Walking through a nanobody design against an NlpC/P60 domain-containing protein

The target is an NlpC/P60 domain-containing protein from Pseudomonadota, and the sequence used here may be only one domain of it.

Target sequence: MDIPYRYGGNTPKGGFDCSGLIVYVYNKAAGIKLPRTIQLMSTKGRSIEGQPPAPGDLVFFNTTGEKYSHAGIYVGQGRFVHAPSAGGTVRLDYITSPYWAAKFTEARRITP

Starting nanobody, numbered sequentially along the chain: EVQLVESGGGLVQAGGSLRLSCVASGIISDTDAMAWYRQPPGNERDWVATILGGLTFYADSVKGRFTVSRDNAKNTLYLQMNSLEPEDTATYYCWDFYYQIWGQGTLVTVSS

The predicted pose of the binder on its target:
Amino acid sequence: MDIPYRYGGNTPKGGFDCSGLIVYVYNKAAGIKLPRTIQLMSTKGRSIEGQPPAPGDLVFFNTTGEKYSHAGIYVGQGRFVHAPSAGGTVRLDYITSPYWAAKFTEARRITP
Amino acid sequence: EVQLVESGGGLVQAGGSLRLSCVASGIISDTDAMAWYRQPPGNERDWVATILGGLTFYADSVKGRFTVSRDNAKNTLYLQMNSLEPEDTATYYCWDFYYQIWGQGTLVTVSS
Repeated sequence: MDIPYRYGGNTPKGGFDCSGLIVYVYNKAAGIKLPRTIQLMSTKGRSIEGQPPAPGDLVFFNTTGEKYSHAGIYVGQGRFVHAPSAGGTVRLDYITSPYWAAKFTEARRITP
Repeated sequence: EVQLVESGGGLVQAGGSLRLSCVASGIISDTDAMAWYRQPPGNERDWVATILGGLTFYADSVKGRFTVSRDNAKNTLYLQMNSLEPEDTATYYCWDFYYQIWGQGTLVTVSS
């Protein structure tokens, strides 16, 4: 996972921001077009209402003081993939880590 | 109906290699969002590797030893497992993110 974070990025070659990674993956992997912003993504699919997420679900975080300011794709066993911030690369983090658990907003299932 | 069928499991000595296959039927598009999980005897299913739109991600325990890949023409997901250890003994399952379905599993036994 050496793909750099790039503000506005949505391709592996050009880098990704957090919503750009999600848009890329859902478009390439499932033909699903998601909105470009995390806030608009948070209106799509269905809330899992505090149930544990399943692989593929979007996980949302409050990193700026707003509930839907960051997101990633859940892959299982507490792990999610995301483009974290400038200076970073696409990586896995744990929802259960102290930092991410404190910022967790909800998970949503996009696929039917 | 969409089905996933794993194969390629078996008994192998430590240090050996196996290649697992997961054939997907009923998939119409070239989706590329699939993953491998494994369930060791008496334990819960654990994440192994994921492919999402050509991007690959691995659990730390298998990084450098296992390679996930997909042949879109054959609708087949592969897991190349090298340098196998007894701790890799498990039933291996594939997962499709779009259809949210599991295969039936293929048993891998690594003897010391």

All structures here are computed models, and every effect on binding is likewise a calculated score for the interface, not a laboratory result.

The first step makes the substitutions G53V/Y98I, one in the second binding loop (CDR2) and one in the third (CDR3). With G53V/Y98I in place, the target is predicted to be engaged far better than by the starting design, so both are carried forward. The start has no settled pose, so there are no old contacts to compare. In the new model, the binder's Val53 rests against target residues Tyr24, Val25 and Lys28. Ile98 sits against Tyr26, Ala29 and Ala30, while its backbone hydrogen bonds to Thr111. Both new side chains are greasy and suit the nonpolar parts of this surface, but the step does not separate their effects.

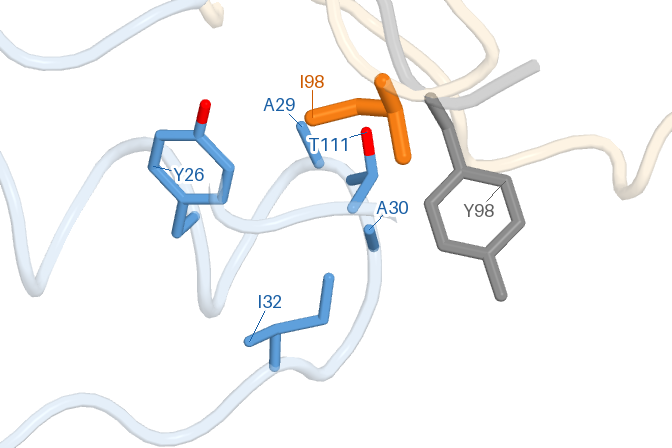
Close-up of Y98I, with the old side chain in gray, the new one in orange and target residues Tyr26, Ala29, Ala30, Ile32 and Thr111 in blue. Throughout, dashed lines are the polar contacts of just the one model drawn; the text goes by what most predictions agree on, which may be fewer bonds.

The next step pairs W95K/F97Y, both in CDR3. In simulations of the complex with the target, the W95K/F97Y variant is predicted to bind less favorably than the running best, which stays unchanged. Trp95 had packed on the target's Ala54 and Pro55, with its side chain hydrogen bonded to the backbone of Pro55; Lys95 keeps only the packing on Pro55. Tyr97 holds on to Pro55, Gly56 and Val75 but loses Phe97's contact with Ile73. A likely factor is that lysine, charged and without a ring, replaces broad aromatic contact poorly, though the two changes are not tested apart.

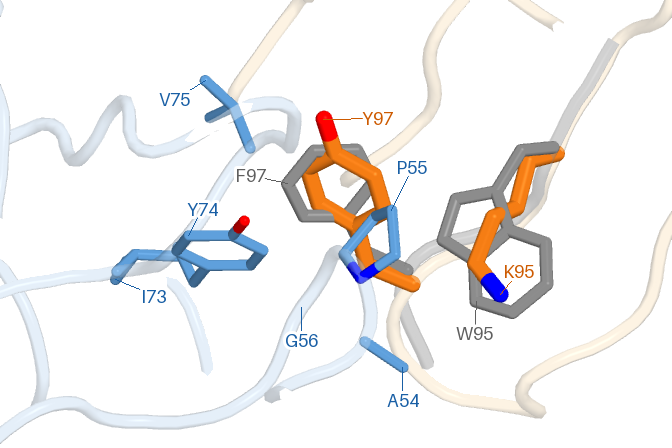
Close-up of W95K/F97Y beside target residues Ala54, Pro55, Gly56, Ile73, Tyr74 and Val75.

In the third step, I98Y is the only substitution. The I98Y variant is predicted to leave this binder far less able to bind the target, and Ile98 is kept. Tyr98 touches the target's Ala30, Ile32 and Thr111, but contact with Tyr26 and Ala29 is gone, as is the backbone hydrogen bond to Thr111. Nearby, Val53, Trp95 and Phe97 each lose a contact too. Tyrosine is bulkier and more polar than isoleucine, so it probably cannot settle into the same space without disturbing its neighbors.

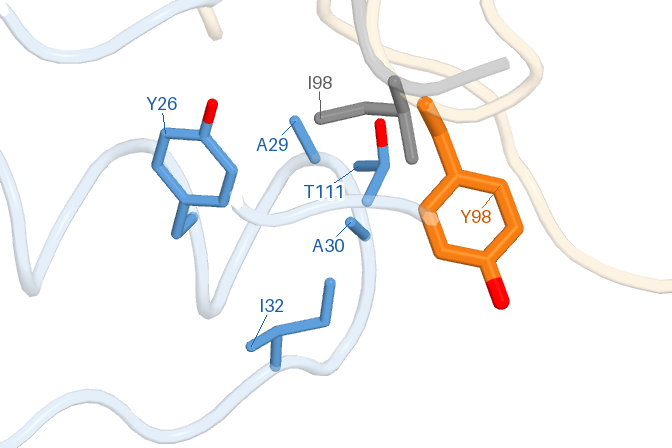
Close-up of I98Y beside target residues Tyr26, Ala29, Ala30, Ile32 and Thr111.

The fourth step is L52G, in CDR2. With L52G in place, the target is predicted to be engaged far worse than by the running best, so Leu52 remains. Leu52 had packed on the target's Val25. The glycine variant yields no dependable pose, so its contacts cannot be read. The simplest inference is that glycine, having no side chain, gives up greasy contact that the interface needs here.

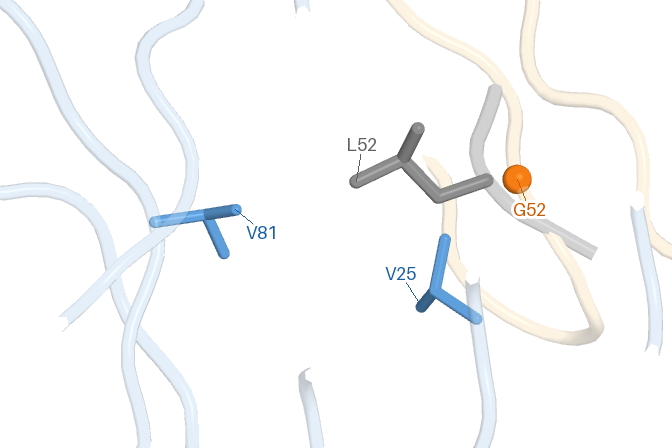
Close-up of L52G, laid onto the earlier design's pose, beside target residues Val25 and Val81.

Next comes D32I/F97P, joining a CDR1 substitution to one in CDR3. In simulations of the complex with the target, the D32I/F97P variant is predicted to bind far less favorably than the running best, and neither change is kept. Ile32 actually gains contact, packing on the target's Lys28 and Ala29 where Asp32 had only grazed Ala29. Pro97, however, keeps Pro55 alone and loses Gly56, Ile73 and Val75. The framework shifts as well: Tyr37 loses its hydrogen bond to the backbone of Val75, and the backbones of Arg45 and Trp47 lose theirs to Gln77. Proline's small, rigid ring may be a poor stand-in for phenylalanine, but the pairing leaves that unproven.

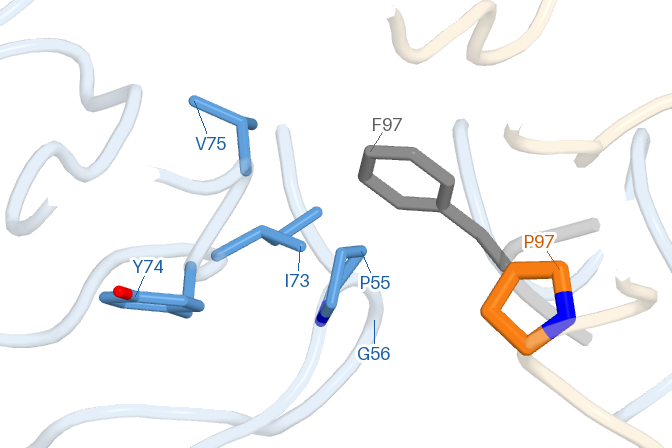
Close-up of F97P beside target residues Pro55, Gly56, Ile73, Tyr74 and Val75.

The sixth step is D30S/I98S, again spanning CDR1 and CDR3. The D30S/I98S variant is expected to leave this binder far less able to bind the target, so the running best stands. Ser30 forms a side-chain hydrogen bond to the backbone of the target's Lys28, a contact Asp30 lacked. Ser98 makes a similar bond to the backbone of Ala29, but loses Ile98's packing on Tyr26, Ala29 and Ala30 and its backbone bond to Thr111. Serine is small and polar, so it likely cannot replace the greasy contact at position 98; the new hydrogen bonds do not seem to make up the difference.

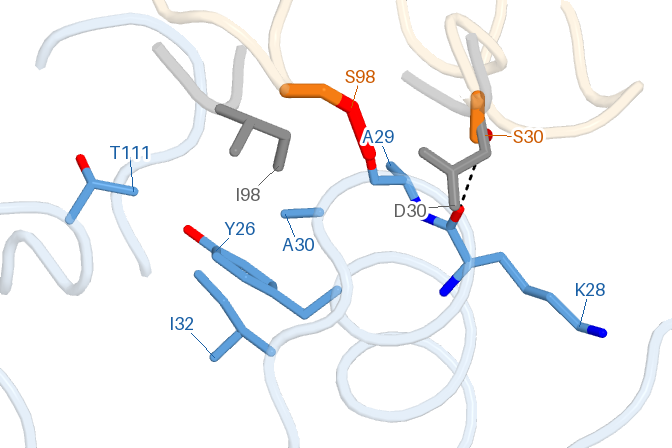
Close-up of D30S/I98S beside target residues Tyr26, Lys28, Ala29, Ala30, Ile32 and Thr111.

F57N/F97W follows, with one substitution in CDR2 and one in CDR3. With F57N/F97W in place, the target is predicted to be engaged far worse than by the running best, and both phenylalanines stay. Phe57 had packed on the target's Val81, Val90 and Leu92, and Phe97 on Pro55, Gly56, Ile73 and Val75. The variant has no reliable pose, so its new contacts are unknown. Polar asparagine is a doubtful match for the greasy patch facing position 57, but the larger tryptophan could also be at fault.

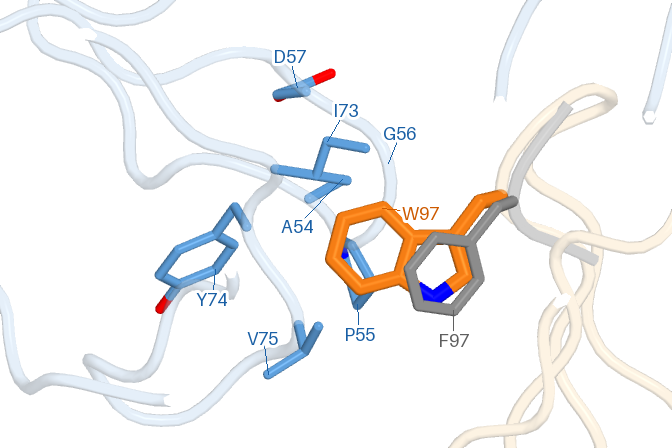
Close-up of F97W, laid onto the earlier design's pose, beside target residues Ala54, Pro55, Gly56, Asp57, Ile73, Tyr74 and Val75.

The eighth step is D30N alone, in CDR1. In simulations of the complex with the target, the D30N variant is predicted to bind more favorably than the running best, and Asn30 is carried forward. Asp30 had made only glancing contact with the target's Lys28, Ala29 and Ala30. Asn30 packs on Ala29, and its side chain hydrogen bonds to the backbones of Lys28 and Ala29. One framework contact, from the backbone of Arg45 to Gln77, is lost. Asparagine is polar without carrying a charge, which plausibly suits this stretch of backbone.

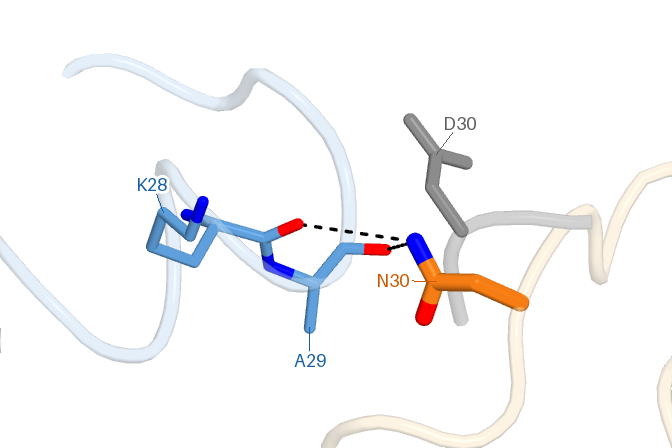
Close-up of D30N beside target residues Lys28 and Ala29.

Next is G54E/F97L, in CDR2 and CDR3. The G54E/F97L variant is predicted to leave this binder better able to bind the target, and both substitutions join the running best. Gly54 had merely brushed the target's Met1; Glu54 packs on Pro12 and Tyr24 and hydrogen bonds to Tyr24. Leu97, by contrast, keeps only Gly56 from the wider contact made by Phe97, and Val53 no longer packs on Val25. The new contacts at Glu54 offer one possible reason for the gain, but the contacts alone do not show why the smaller Leu97 is tolerated, or whether it helps.

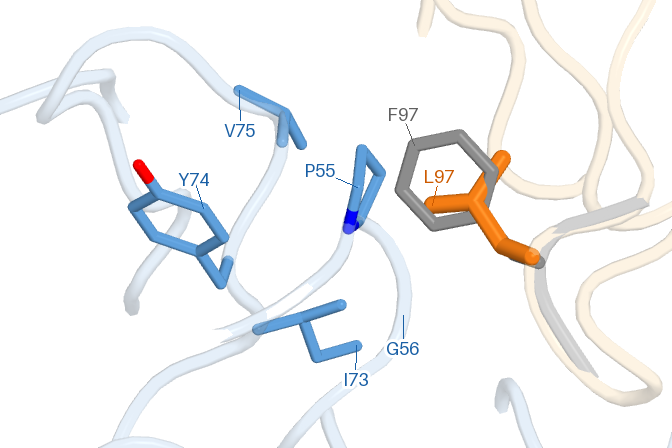
Close-up of F97L beside target residues Pro55, Gly56, Ile73, Tyr74 and Val75.

The tenth step is Y99I, in CDR3. With Y99I in place, the target is predicted to be engaged about as well as by the running best, which is left as it is. Tyr99 had packed on the target's Ala30 and Thr111, whereas Ile99 has no lasting contact. Asn30 also loses its hydrogen bond to the backbone of Lys28, while Gln100 gains one to the backbone of Pro55. The tyrosine's own contacts therefore appear to add little, though the contacts do not show why.

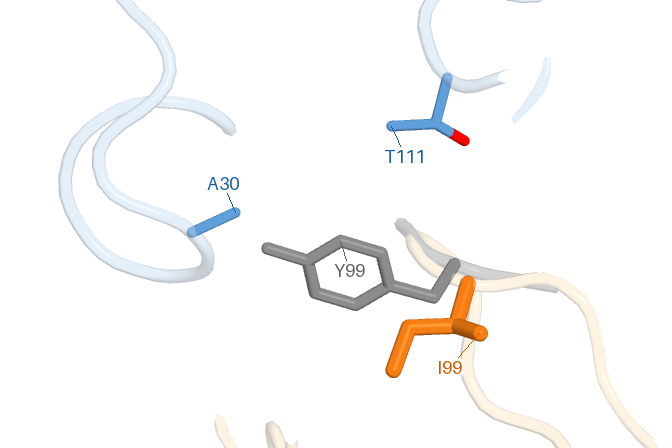
Close-up of Y99I beside target residues Ala30 and Thr111.

Q100R comes next, also in CDR3. In simulations of the complex with the target, the Q100R variant is predicted to bind about as favorably as the running best, and Gln100 is retained. Gln100 hydrogen bonds to the target's Asp57 and Arg109 and packs on Arg109. Arg100 keeps that packing and its side chain hydrogen bonds to Thr111 and to the backbones of Thr111 and Pro112, but it also places its positive charge near Arg46 and Arg109. The new bonds and the like-charge repulsion may roughly cancel.

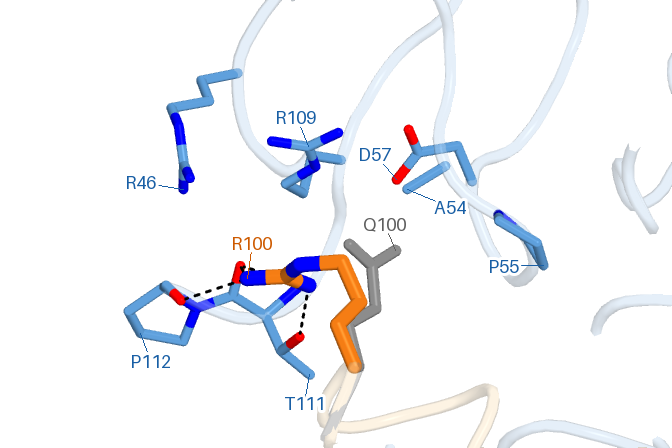
Close-up of Q100R beside target residues Arg46, Ala54, Pro55, Asp57, Arg109, Thr111 and Pro112.

The twelfth step substitutes two CDR3 neighbors together, L97F/I98F. The L97F/I98F variant is predicted to leave this binder less able to bind the target, so Leu97 and Ile98 stay. Both phenylalanines gain local contact: Phe97 reaches the target's Pro55 and Ile73 as well as Gly56, and Phe98 adds Thr111 packing to everything Ile98 touched. Elsewhere, Asn30 loses its packing on Ala29 and its bond to the backbone of Lys28, and Leu52 loses Val81. The added bulk may push other loops out of place, a reminder that more contact at one position need not mean a better interface.

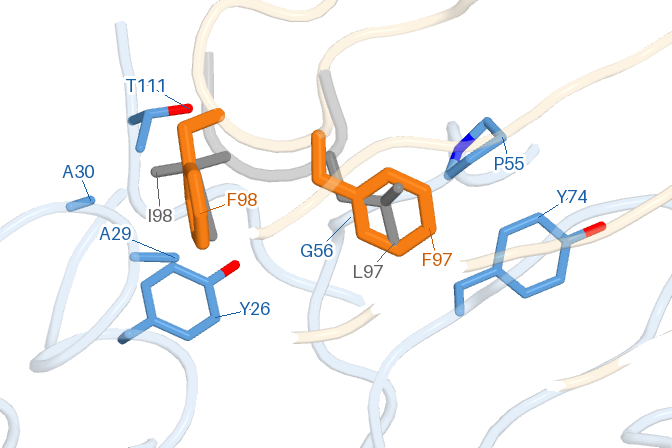
Close-up of L97F/I98F beside target residues Tyr26, Ala29, Ala30, Pro55, Gly56, Tyr74 and Thr111.

In the next step, E54L/L97F changes CDR2 and CDR3. With E54L/L97F in place, the target is predicted to be engaged worse than by the running best, and neither is adopted. Leu54 still packs on the target's Pro12 but loses both the packing and the hydrogen bond with Tyr24. Phe97 regains Pro55, Ile73 and Val75 alongside Gly56. Leucine cannot form the side-chain hydrogen bond that glutamate does, which may contribute, but Phe97 could equally be responsible.

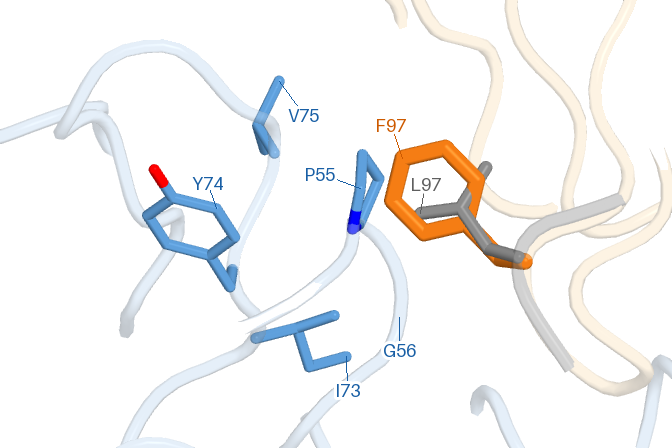
Close-up of L97F beside target residues Pro55, Gly56, Ile73, Tyr74 and Val75.

A33G/L55I is the fourteenth step, in CDR1 and CDR2. In simulations of the complex with the target, the A33G/L55I variant is predicted to bind about as favorably as the running best, which does not change. Ala33 had only grazed the target's Val25 and Ala29, and Gly33 still grazes Ala29. Ile55 packs on Ile3 just as Leu55 did. Leucine and isoleucine are similar in size and greasiness, so the lack of a clear change is unsurprising.

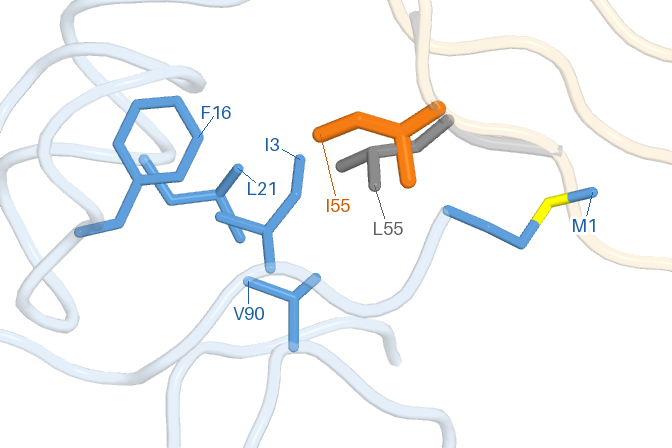
Close-up of L55I beside target residues Met1, Ile3, Phe16, Leu21 and Val90.

The following step is D32E/L97A, in CDR1 and CDR3. The D32E/L97A variant is predicted to leave this binder less able to bind the target, so both original residues remain. Glu32 packs on the target's Lys28 as well as Ala29, but Ala97 only skims Pro55 and Gly56. Tyr37 and Asp46 in the framework lose hydrogen bonds to the backbone of Val75 and to Gln77, respectively. Alanine may be too small to fill the space at position 97, although D32E is not ruled out as a cause.

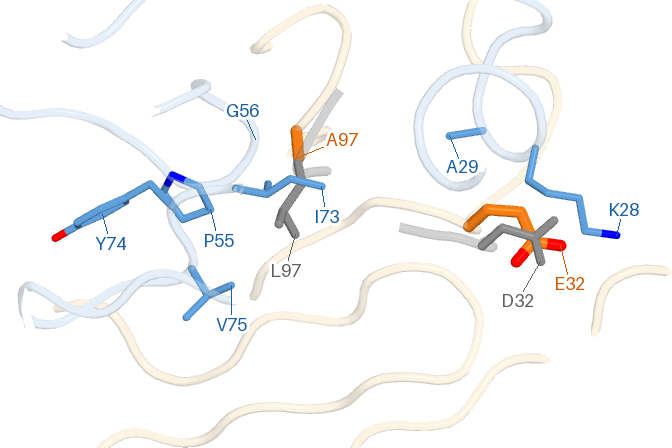
Close-up of D32E/L97A beside target residues Lys28, Ala29, Pro55, Gly56, Ile73, Tyr74 and Val75.

T50I/L97P comes next, in CDR2 and CDR3. With T50I/L97P in place, the target is predicted to be engaged far worse than by the running best, and both are set aside. Ile50 packs on the target's Val75 as Thr50 did. Pro97 exchanges Gly56 for Pro55, and the backbone of Trp47 loses its hydrogen bond to Gln77. Proline restricts the backbone, which may unsettle CDR3, but the contacts do not fully account for so large a drop.

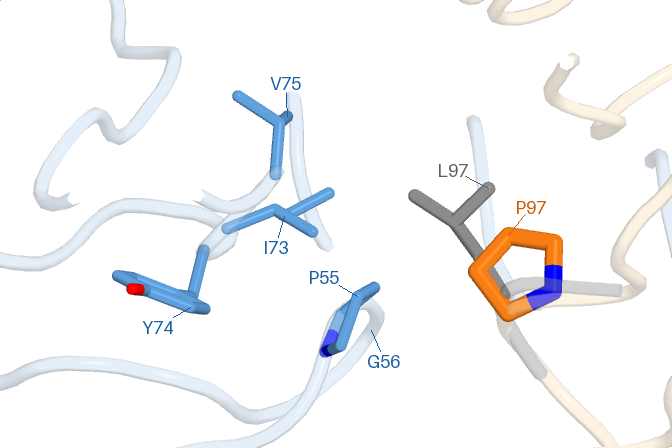
Close-up of L97P beside target residues Pro55, Gly56, Ile73, Tyr74 and Val75.

The seventeenth step is A33L/F57Y, in CDR1 and CDR2. In simulations of the complex with the target, the A33L/F57Y variant is predicted to bind far less favorably than the running best, so Ala33 and Phe57 are kept. Leu33 gains packing on the target's Val25, Tyr26 and Ala29. Tyr57 keeps Val81 and Leu92 but drops Arg91, while Asn30 loses both its packing on Ala29 and its bond to the backbone of Lys28. The larger leucine may crowd CDR1, and tyrosine's hydroxyl may sit poorly in a greasy patch; the step cannot tell these apart.

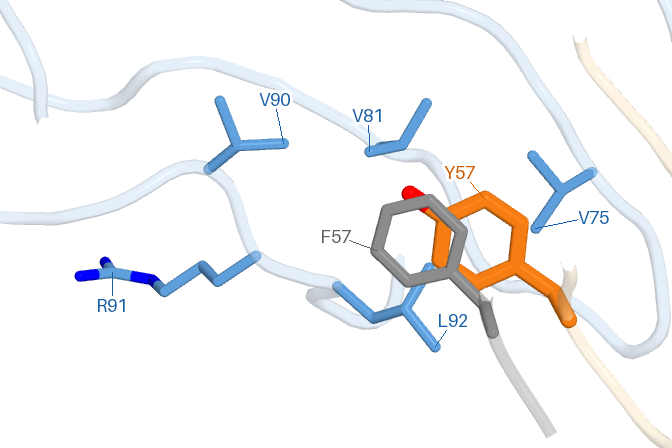
Close-up of F57Y beside target residues Val75, Val81, Val90, Arg91 and Leu92.

Next, L52I/V53L changes two neighbors in CDR2. The L52I/V53L variant is predicted to leave this binder about as able to bind the target, and the running best is retained. Ile52 packs on the target's Val25 and Val81 exactly as Leu52 did. Leu53 reaches Phe16 and Val25 in addition to Tyr24 and Lys28, and Asp32 gains a salt bridge with Lys28. Against that, Glu54 loses its hydrogen bond to Tyr24, and Ile98 and Tyr99 each lose a contact. These gains and losses seem to balance, as might be expected when one greasy side chain replaces another.

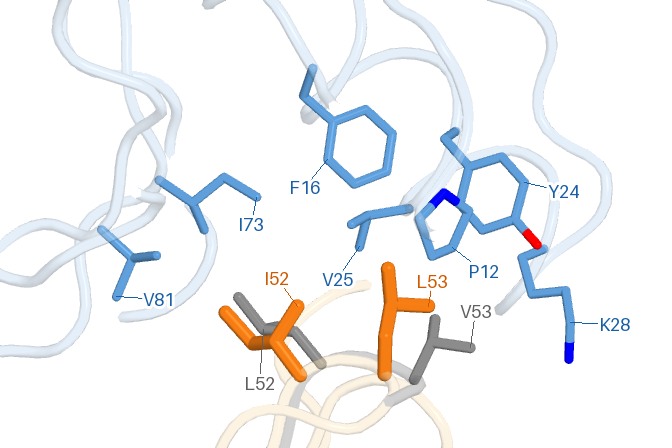
Close-up of L52I/V53L beside target residues Pro12, Phe16, Tyr24, Val25, Lys28, Ile73 and Val81.

The nineteenth step is V53G, also in CDR2. With V53G in place, the target is predicted to be engaged about as well as by the running best, which again stays as it is. Val53 had packed on the target's Tyr24 and Lys28, and Gly53 scarcely meets either. Glu54 loses its hydrogen bond to Tyr24, and the binder's Arg70 comes near the like-charged Lys28. In return, Asp32 packs on Lys28 and forms a salt bridge with it, and this attraction between opposite charges may offset the losses.

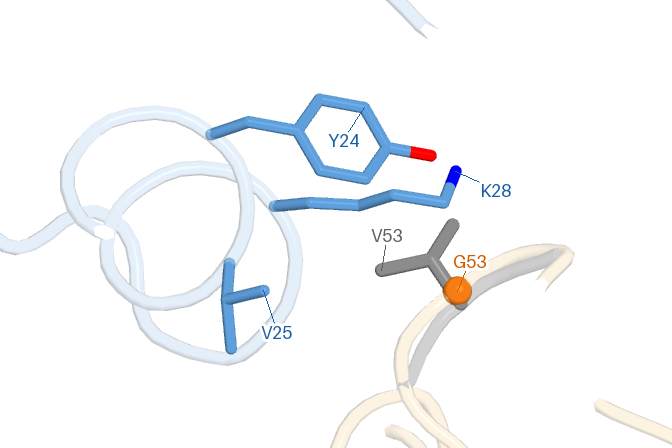
Close-up of V53G beside target residues Tyr24, Val25 and Lys28.

The overall best is therefore the design reached with G54E/F97L. It carries D30N, G53V, G54E, F97L and Y98I, and is predicted to bind far better than the start.

Final nanobody sequence: EVQLVESGGGLVQAGGSLRLSCVASGIISNTDAMAWYRQPPGNERDWVATILVELTFYADSVKGRFTVSRDNAKNTLYLQMNSLEPEDTATYYCWDLIYQIWGQGTLVTVSS

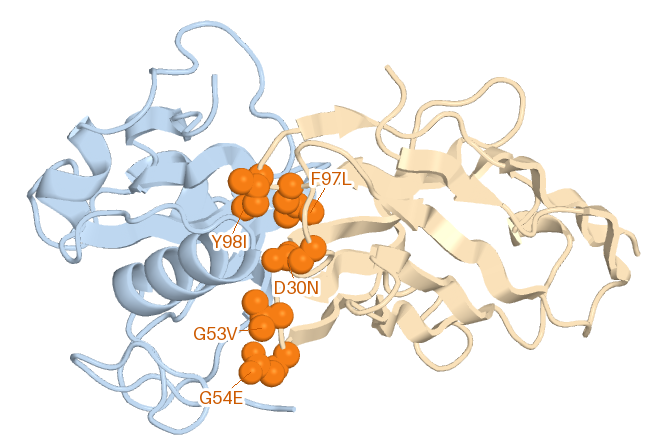
The whole final complex, with the target in pale blue, the binder in pale orange and the side chains that differ from the start shown as orange spheres.

Taken together, the predictions favor a binder that sets greasy side chains against this target's nonpolar surface and adds a few well-placed polar contacts. The clearest position is 98, where isoleucine fits against Tyr26, Ala29 and Ala30. Tyrosine alone is predicted to be far worse there; serine and phenylalanine also accompany predicted losses, but only in pairs. Position 52 needs a greasy side chain facing Val25 and Val81: leucine works, isoleucine appears interchangeable, and glycine is strongly disfavored.

At position 30, asparagine is favored over aspartate, probably for its contacts with Lys28 and Ala29. At position 57, phenylalanine against Val81, Arg91 and Leu92 looks worth keeping, since both variants that replace it are predicted to do far worse, though each carries a second change. Position 97 seems to want a mid-sized greasy residue. Leucine is in the best design, while proline appears in two large losses and alanine, tyrosine, tryptophan and a return to phenylalanine in others, but no step tests this position alone. Trp95, against Pro55, and Glu54, near Tyr24, are sensible to keep on similar, unisolated evidence.

Other positions are more forgiving. Val53 can become glycine with little predicted cost in the later design, which hints that Y98I matters more than G53V in the opening gain, although the surroundings had changed by then. Tyr99 and Gln100 also tolerate the single substitutions tried. What the predictions advise against is removing greasy contact at position 52, putting a bulky polar ring at position 98, and judging a substitution by its own new contacts without checking what its neighbors lose.